Scientist: The target is the acyl carrier protein from a Myxococcales bacterium.

Target sequence: MDIESVIEKIDRILVDEFELEPGDVVPEARLREDLELDSLDGMDLIVALEKELGVRVDEKELLRLKTVGEVHTFLRAALAERITA

Starting antibody Fv, with heavy (HC) and light (LC) chains each numbered sequentially: VH: EVQLQESGPSLVKPSQTLSLTCSVTGDSITRHDLSWIRKFPGNKLEYMGYISRKGRTSYHPSLKSRISITRDTSKNQYYLQLNSVTTEDTATYYCARRTGYYWGQGTSVTVSS VL: DIVLTQSPATLSVTPGDSVSLSCRASQSVRSYLHWYQQKSHESPRLLIKYANTLESGIPSRFSGSGSGTDFTLSINSVETEDFGMYFCQQGGDSLTTFGGGTKLEIK

The predicted pose of the binder on its target:
């Protein structure tokens, strides 16, 4: 799965799990302020990401992230570590 | 098992206001974005708008001046109000989750003198 | 807003035929394109989400492909229960729109 495909899949998970407008899911979007996601939503996101991407997601690291772009960067790094192992 | 059911008049006169109710069972309406969609004679579908799980609304630009979507969380219902109807508003009206997983059965509304 | 053009408007086929339905978008919707089936007297049913992901409970004879502006719904070996209307829906813009539909009917 290439990097662009992963980013698209992350965005689809956000849209589908939280019923967001796809046009609102942009790298600059703030998870809490713009997308209205809270820490409970963050737990749901972790479950969905692990299921759909097949990676383990560190809860503490994910919950600190503030924007969609930060989620992209975090998961790209996690996937790159898996590939280089 | 989430269920959505539309209710309201089947006949409305031109220039009047169309008011429809969607009753939701099996989940709270505050968990989902909830939409209204209509199907015209000839099978054309139009997405009318939605109310978000947080209560924000978004409407089709062509309807923005006459549409209102509201909800009552204590009754687990949400509503469509369409002002100043014409015969061109004759359609089957559906309530649905915005993501399209669940649809009501639809209610037929005719606008006629 | 984004216009979705479905073709053909009507497909007349015999059960067992394989068919393809086209949906073209006036501008890119990336992969935010969904397919619905609507039979007479029923509500639309989601078949495929995100261009190519088969919804749970939908038979594997249905498949989807495409991205950007050109999308295809394929039915391998049409069954009698498949006759009805098929709609594409885009969600890559803030305003959701539907295609005009393709009617799949028995020849």
């Amino acid at each position: 799965m290439d990097i662009e495909s992963v980013i698209e899949k992350i965005d689809r998970i956000l849209v589908d799990e939280f019923e967001l407008e796809p046009g609102d899911v942009v790298p600059e979007a703030r998870l809490r302020e713009d997308l209205e996601l809270d820490s409970l939503d963050g737990m749901d996101l972790i479950v969905a990401l692990e299921k759909e991407l097949g990676v383990r997601v560190d809860e503490k690291e994910l919950l600190r992230l503030k924007t969609v772009g930060e989620v992209h960067t975090f998961l790209r790094a996690a996937l790159a570590e898996r590939i280089t192992a | 098992e989430v269920q959505l059911q539309e209710s309201g008049p089947s006949l409305v006169k031109p220039s009047q206001t169309l008011s429809l109710t969607c009753s939701v069972t099996g989940d709270s309406i505050t968990r989902h974005d909830l939409s209204w969609i209509r199907k015209f004679p000839g099978n054309k579908l139009e997405y009318m708008g939605y109310i978000s799980r947080k209560g924000r609304t978004s409407y089709h630009p062509s309807l923005k001046s006459r549409i209102s979507i509201t909800r009552d969380t204590s009754k687990n219902q949400y509503y469509l109000q369409l002002n100043s109807v014409t015969t061109e508003d004759t359609a089957t009206y559906y309530c649905a989750r915005r993501t399209g997983y669940y649809w009501g059965q639809g209610t037929s509304v005719t606008v006629s003198s | 807003d984004i216009v979705l053009t479905q073709s053909p408007a009507t497909l007349s086929v015999t059960p067992g035929d394989s068919v393809s339905l086209s949906c073209r978008a006036s501008q890119s919707v990336r992969s935010y394109l969904h397919w619905y089936q609507q039979k007479s007297h029923e509500s639309p049913r989601l078949l495929i989400k995100y261009a190519n992901t088969l919804e749970s409970g939908i038979p594997s004879r249905f498949s989807g492909s495409g991205s950007g502006t050109d999308f295809t719904l394929s039915i391998n070996s049409v069954e009698t229960e498949d006759f009805g209307m098929y709609f594409c829906q885009q969600g890559g813009d803030s305003l959701t729109t539907f295609g005009g539909g393709t009617k799949l009917e028995i020849k």

All structures and outcomes here are computed predictions, with no experimental confirmation.

What happens with LC tyrosine 32 to threonine in CDR-L1, plus LC serine 94 to lysine in CDR-L3?

Colleague: Predicted affinity decreases relative to the starting design, which remains the reference. LC Tyr32 rests against target Val15 and Pro22, while LC Ser94 only grazes target Glu21. Threonine offers less nonpolar surface, but the variant has no reliable pose, and neither substitution can be blamed individually.

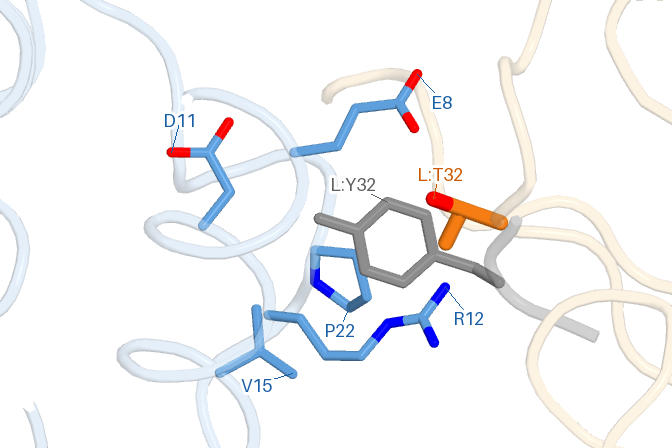
LC tyrosine 32 to threonine near target Arg12, Val15 and Pro22, with the old side chain gray, the new one orange and target residues blue. Here and below, any dashes link polar atoms that lie close in one sampled model; the text follows the consensus of the predictions, so the two can differ.

Scientist: How about HC lysine 54 to arginine in CDR-H2, with LC tyrosine 32 to glutamate?

Colleague: The pair is predicted to be harmful. HC Lys54 lies against target Glu36, and arginine preserves its charge. Glutamate, however, replaces the ring beside target Val15 and Pro22 with an acid, plausibly a poor match. The new contacts are uncertain because no dependable pose emerges.

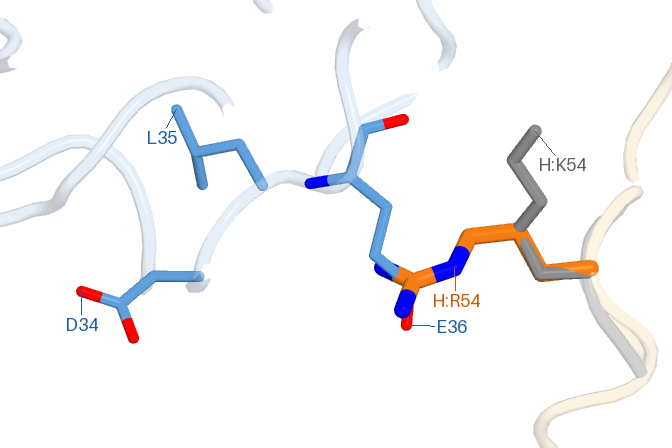
HC lysine 54 to arginine, overlaid on the earlier pose near target Asp34, Leu35 and Glu36.

Scientist: And HC tyrosine 50 to arginine in CDR-H2, with HC arginine 98 to glutamate in CDR-H3?

Colleague: Predicted affinity falls, and the antibody cannot be placed with confidence. In the reference, HC Tyr50 hydrogen-bonds to target Glu21, and HC Arg98 to the backbone of target Glu19 and Leu20. Glutamate cannot donate those bonds and may be repelled by this acidic loop, though either substitution could be responsible.

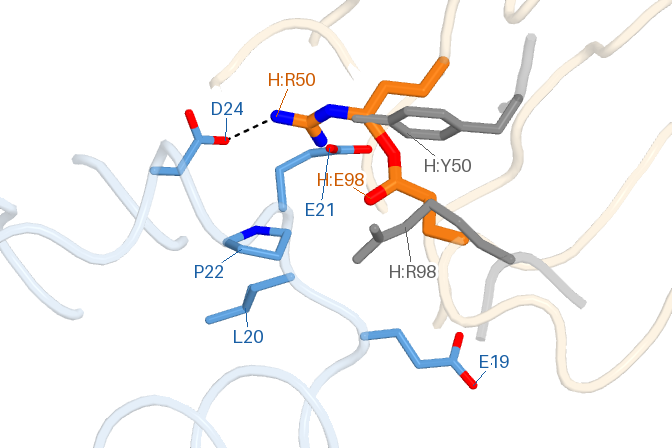
HC arginine 98 to glutamate and HC tyrosine 50 to arginine near target Glu19, Leu20 and Glu21.

Scientist: What does LC serine 31 to tyrosine do in CDR-L1?

Colleague: It is predicted to be harmful. LC Ser31 hydrogen-bonds to target Arg12, on a helix. Tyrosine carries its hydroxyl much farther out, which may spoil that bond, but the pose is too uncertain to tell.

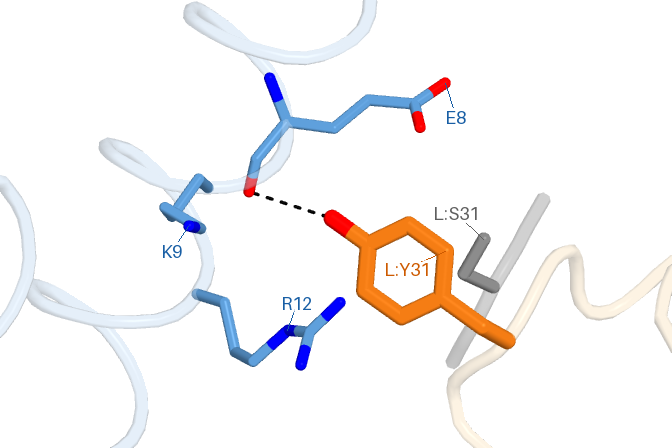
LC serine 31 to tyrosine near target Glu8, Lys9 and Arg12.

Scientist: What about LC aspartate 93 to phenylalanine, in CDR-L3?

Colleague: Predicted affinity decreases. LC Asp93 only brushes target Glu21, and the variant lacks a trustworthy pose. Removing an acid near another acid might seem favorable, so the contacts leave this result unexplained.

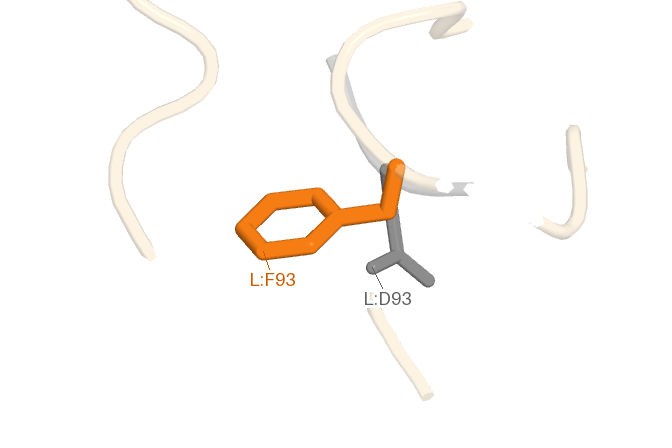
LC aspartate 93 to phenylalanine, overlaid on the earlier pose, with no target residue close enough to draw.

Scientist: Suppose we combine HC tyrosine 50 to asparagine with LC tyrosine 32 to lysine.

Colleague: That combination is predicted to be harmful. It removes the HC ring lying against target Glu21 and the LC ring beside target Val15 and Pro22. Neither replacement offers a similarly broad face, which may explain the unsettled pose, although their effects cannot be separated.

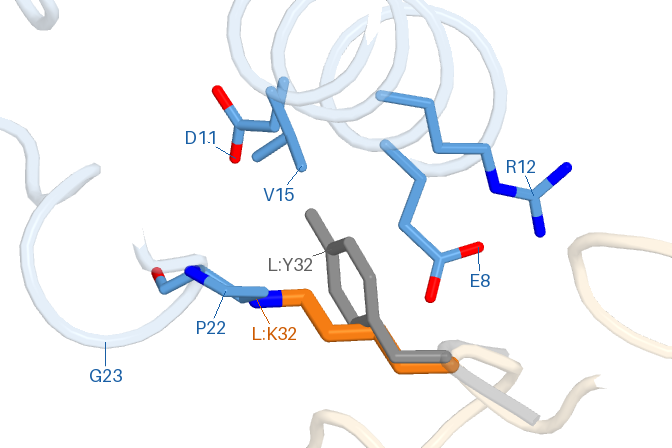
LC tyrosine 32 to lysine, overlaid on the earlier pose near target Arg12, Val15 and Pro22.

Scientist: How does HC tyrosine 101 to methionine, in CDR-H3, fare?

Colleague: Predicted affinity goes down. HC Tyr101 both presses against target Asp16 and hydrogen-bonds to it. Methionine has no hydroxyl to donate that bond, a likely cost, though no reliable pose shows where it sits.

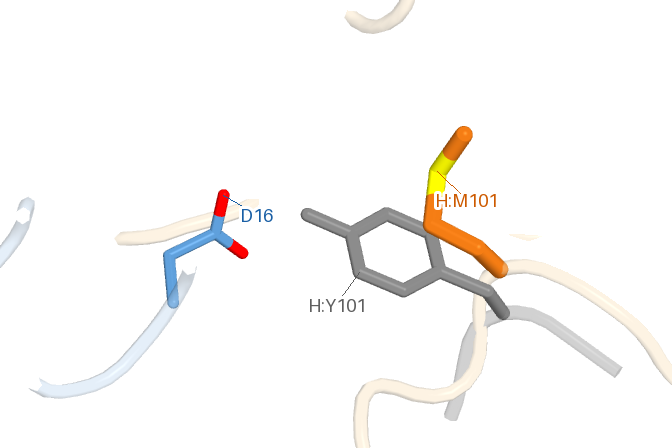
HC tyrosine 101 to methionine beside target Asp16.

Scientist: And HC histidine 32 to glycine in CDR-H1, with HC tyrosine 101 to lysine?

Colleague: Together they are predicted to be harmful. The original side chains hydrogen-bond to target Glu19 and Asp16, respectively. Glycine has no side chain to offer, and although lysine could pair with an aspartate, no convincing pose supports that. Either loss may matter.

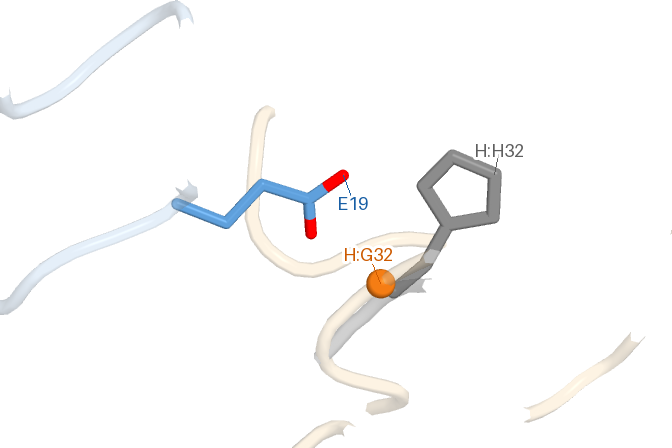
HC histidine 32 to glycine, overlaid on the earlier pose beside target Glu19.

Scientist: What about LC tyrosine 32 to isoleucine by itself?

Colleague: Predicted affinity decreases, with no well-defined pose. Isoleucine is nonpolar, like target Val15 and Pro22, so hydrophobicity alone seems insufficient. Tyrosine's reach, flat ring or hydroxyl probably matters, which also fits the threonine, glutamate and lysine variants.

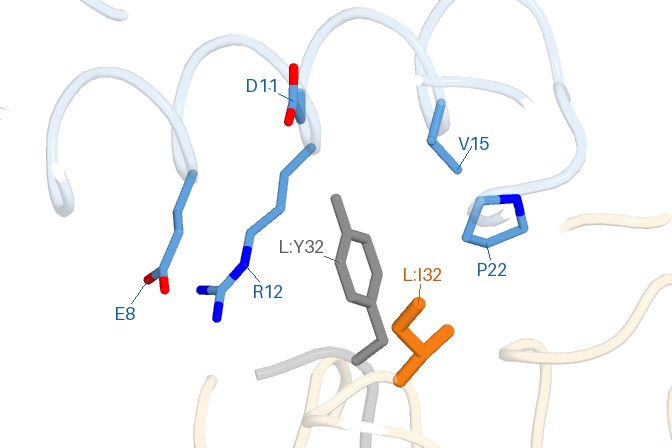
LC tyrosine 32 to isoleucine near target Arg12, Val15 and Pro22.

Scientist: What does HC aspartate 33 to arginine do in CDR-H1?

Colleague: It is predicted to be helpful, and this variant becomes the reference. The aspartate sits close to the like charge of target Glu19. Arginine keeps the backbone hydrogen bond and packing there and adds a salt bridge to target Glu21. Relieving repulsion while supplying a long hydrogen-bond donor probably explains the gain.

Elsewhere, HC Arg98 trades its bonds to the target backbone for a salt bridge with target Asp16. LC Tyr50 gains a hydrogen bond to that aspartate, while HC Tyr50 loses its bond to target Glu21.

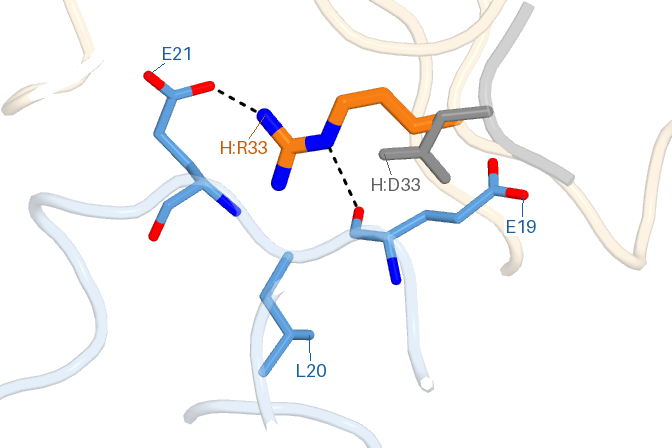
HC aspartate 33 to arginine near target Glu19, Leu20 and Glu21.

Scientist: On that reference, how about LC tyrosine 32 to isoleucine with LC glycine 92 to tyrosine in CDR-L3?

Colleague: Predicted affinity decreases sharply. LC Tyr32 rests on target Pro22, while LC Gly92 skims target Pro22 and Gly23. A ring replacing glycine could crowd that loop, but the pose is unreliable, and isoleucine is already unfavorable in the starting design.

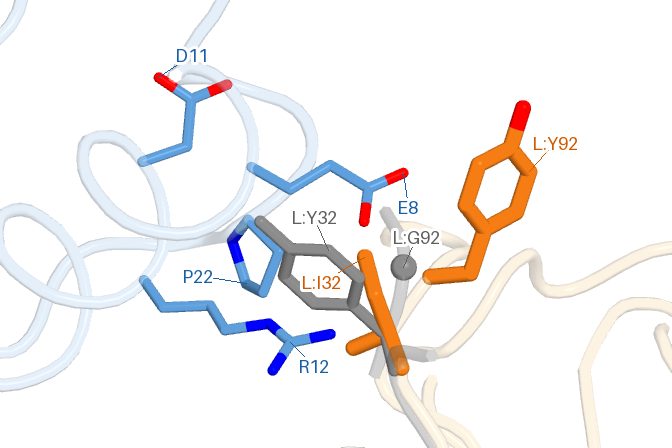
LC tyrosine 32 to isoleucine and LC glycine 92 to tyrosine near target Arg12 and Pro22.

Scientist: What about LC serine 31 to tyrosine in this background?

Colleague: It is predicted to be harmful here too. The serine hydrogen-bonds to target Glu8 and Arg12, whereas the tyrosine merely lies against them. These charged helix residues appear to prefer a small polar partner over added bulk.

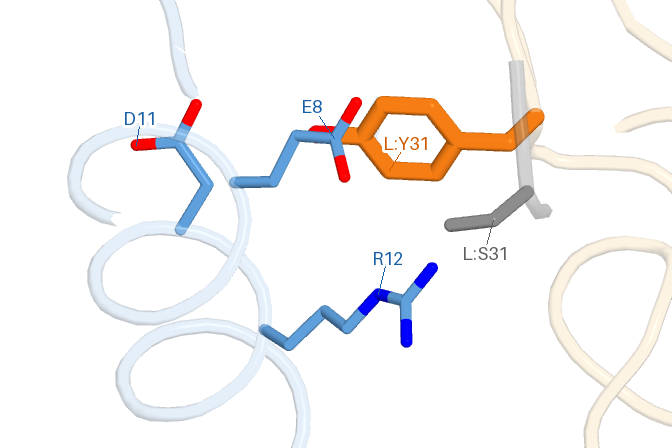
LC serine 31 to tyrosine near target Glu8, Asp11 and Arg12.

Scientist: And HC leucine 34 to proline in CDR-H1, with HC arginine 56 to threonine in CDR-H2?

Colleague: Predicted affinity increases, so both are carried into a new reference. Neither new residue steadily touches the target, and HC Arg56's salt bridge to target Glu36 disappears. The gains lie elsewhere: HC Arg31 packs against target Leu40 and pairs with target Asp41. HC Arg33 leaves target Glu21 and bonds to the backbone of target Phe18, while HC His32 loses its hydrogen bond to target Glu19.

Proline may reshape CDR-H1, or threonine may free target Glu36 for other partners. Neither substitution appears alone, so the credit cannot be divided.

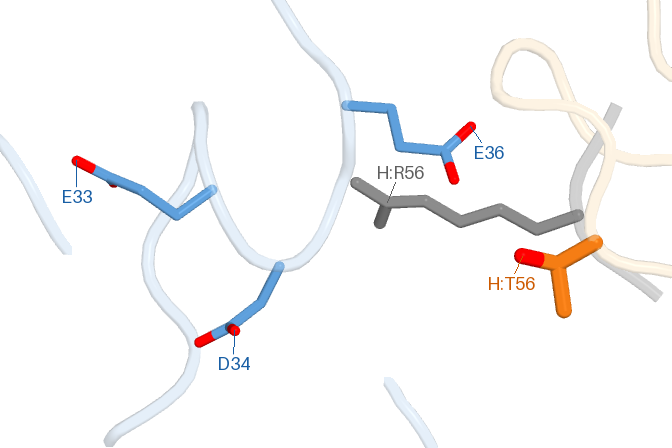
HC arginine 56 to threonine near target Glu33, Asp34 and Glu36.

Scientist: What comes of HC arginine 33 to phenylalanine with HC lysine 54 to histidine?

Colleague: The pair is predicted to be very harmful. In this reference, HC Arg33 hydrogen-bonds to the backbone of target Phe18, Glu19 and Leu35 and forms a salt bridge with target Glu36. Phenylalanine retains only the packing and its own backbone bond to target Glu19. Histidine still touches target Glu36, but the backbone bonds from HC positions 53 and 54 to it vanish. Both substitutions remove positive charge from an acidic site, so both may contribute.

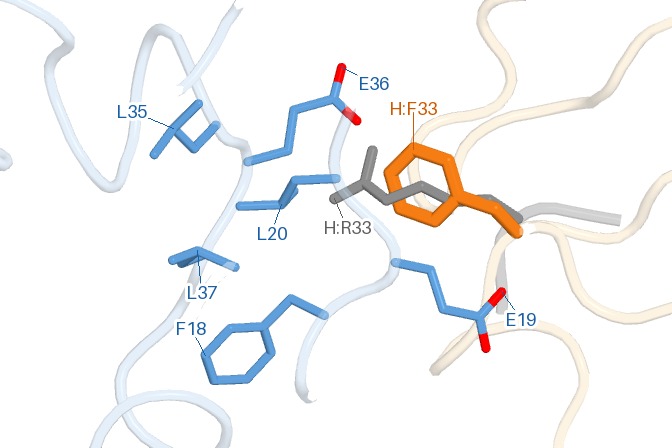
HC arginine 33 to phenylalanine near target Phe18, Glu19, Leu35 and Glu36.

Scientist: How about HC serine 58 to leucine, in CDR-H2?

Colleague: Predicted affinity drops steeply. The serine only just reaches target Glu21, and leucine makes no lasting contact. Meanwhile, HC Ser52 loses its hydrogen bond to target Glu36, and HC Thr99 its packing on target Glu19. The effect may be indirect, since the local contact hardly explains its size.

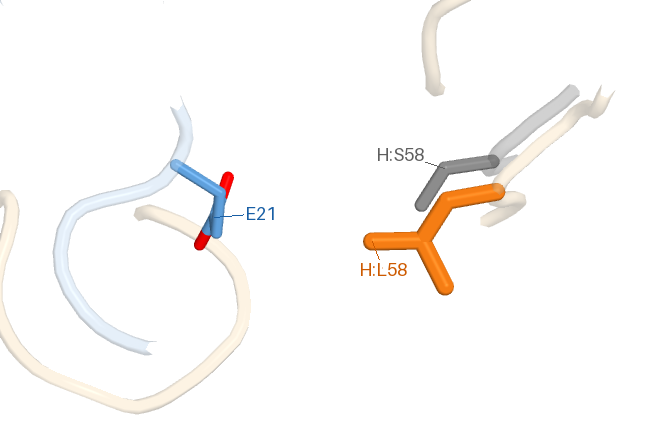
HC serine 58 to leucine near target Glu21.

Scientist: And HC tyrosine 101 to leucine?

Colleague: That is predicted to be strongly harmful. Leucine scarcely reaches target Asp16, giving up tyrosine's hydrogen bond and close packing. HC Arg33 also loses a bond to the backbone of target Glu19, and a new salt bridge from HC Arg98 to target Glu21 does not compensate. Alongside the methionine and lysine variants, this suggests target Asp16 favors a hydroxyl held on a rigid ring.

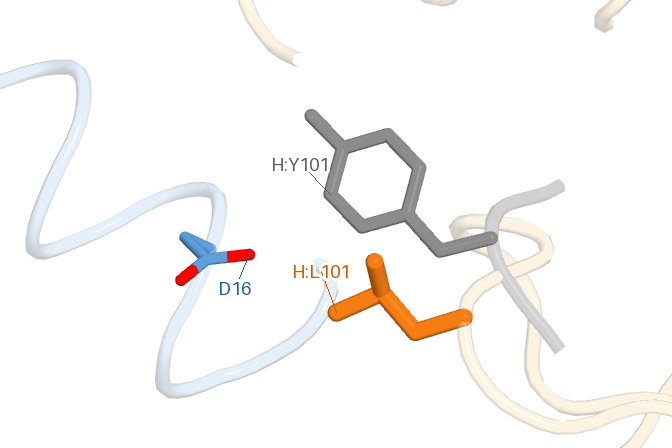
HC tyrosine 101 to leucine beside target Asp16.

Scientist: What happens with HC arginine 53 to aspartate and HC lysine 54 to leucine, both in CDR-H2?

Colleague: Predicted affinity decreases greatly, and the antibody adopts a different pose. Both original residues hold target Glu36 through their backbones, and HC Arg53 forms a salt bridge with target Asp41. Afterward, the aspartate sits unfavorably near target Asp16, and the leucine lies against target Arg12, Ile13 and Glu52. Turning this basic pair acidic and nonpolar probably undoes its match to the original site.

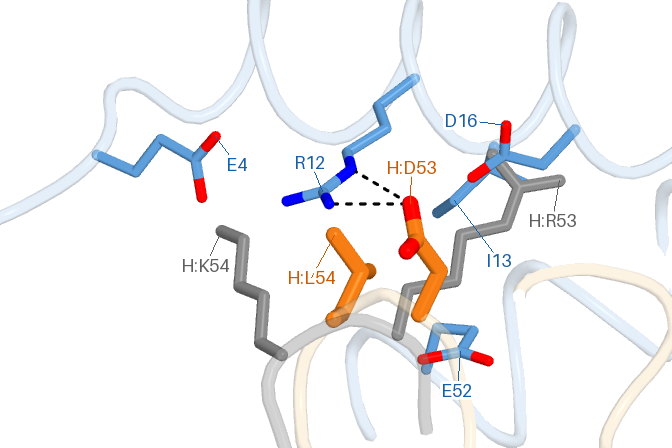
HC arginine 53 to aspartate and HC lysine 54 to leucine, with the old binder overlaid on the new pose near target Arg12, Ile13, Asp16 and Glu52.

Scientist: What about HC arginine 33 to lysine?

Colleague: It is predicted to be very harmful. Lysine keeps the charge, the packing on target Glu19 and its own backbone bond there. It loses the bonds to the backbone of target Phe18, Glu19 and Leu35, along with the salt bridge to target Glu36. Positive charge alone is apparently insufficient: arginine's flat guanidinium group can donate hydrogen bonds over a wider span than lysine's amine.

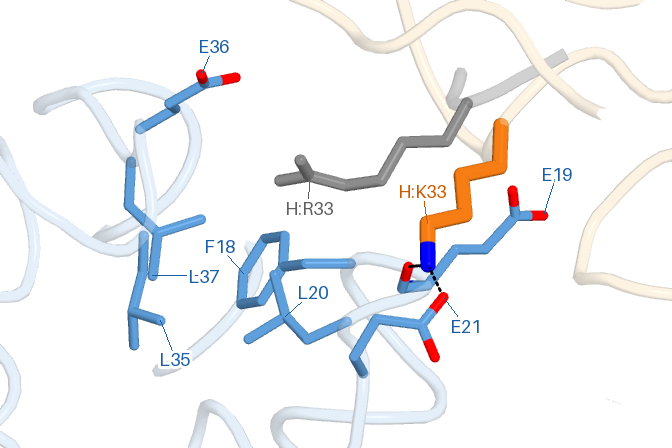
HC arginine 33 to lysine near target Phe18, Glu19, Leu35 and Glu36.

Scientist: Which design comes out best overall?

Colleague: The one carrying HC aspartate 33 to arginine, HC leucine 34 to proline and HC arginine 56 to threonine. Its predicted affinity is far above the starting design's, though the modelled interface is only moderately confident.

Its sequence is: VH: EVQLQESGPSLVKPSQTLSLTCSVTGDSITRHRPSWIRKFPGNKLEYMGYISRKGTTSYHPSLKSRISITRDTSKNQYYLQLNSVTTEDTATYYCARRTGYYWGQGTSVTVSS VL: DIVLTQSPATLSVTPGDSVSLSCRASQSVRSYLHWYQQKSHESPRLLIKYANTLESGIPSRFSGSGSGTDFTLSINSVETEDFGMYFCQQGGDSLTTFGGGTKLEIK

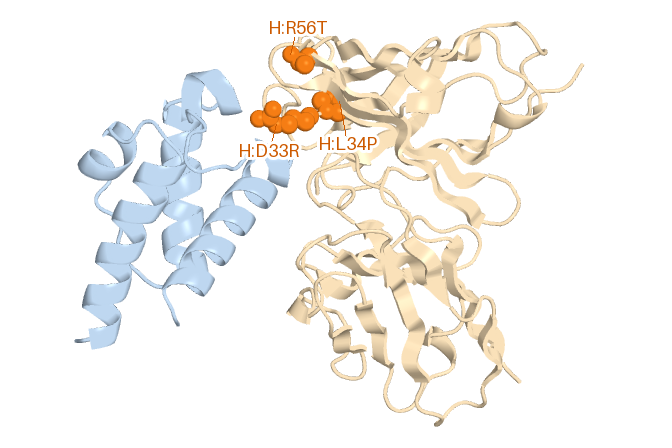
The whole final complex, with the target pale blue, the binder pale orange and side chains that differ from the start as orange spheres.

Scientist: So what does this target want from a binder?

Colleague: The predictions favor well-placed positive charges and hydrogen-bond donors facing its acidic surface. The clearest case is arginine at HC 33, bridging the target loops around Glu19 and Glu36. In the final model, HC Arg97 and Arg98 also engage the target's Glu19 loop, HC Ser52, Arg53 and Lys54 hold target Glu36, and HC Arg31 reaches target Asp38 and Asp41. Several of these roles rest on contacts alone or on paired substitutions.

Tyrosines are favored at HC 101, against target Asp16, and at LC 32, against target Pro22. HC Tyr50 meets target Glu21, while LC Lys49 and Tyr50 add support at target Asp16. Small, polar serine is preferred at LC 31 and HC 58.

The predictions argue against acids facing the acidic loops, lysine as a stand-in for HC Arg33, aliphatic replacements for the tyrosines at HC 101 and LC 32, and bulky nonpolar groups at lightly touching positions such as HC 58 and LC 93. Not every salt bridge needs keeping, since the best design gives up the one from HC Arg56.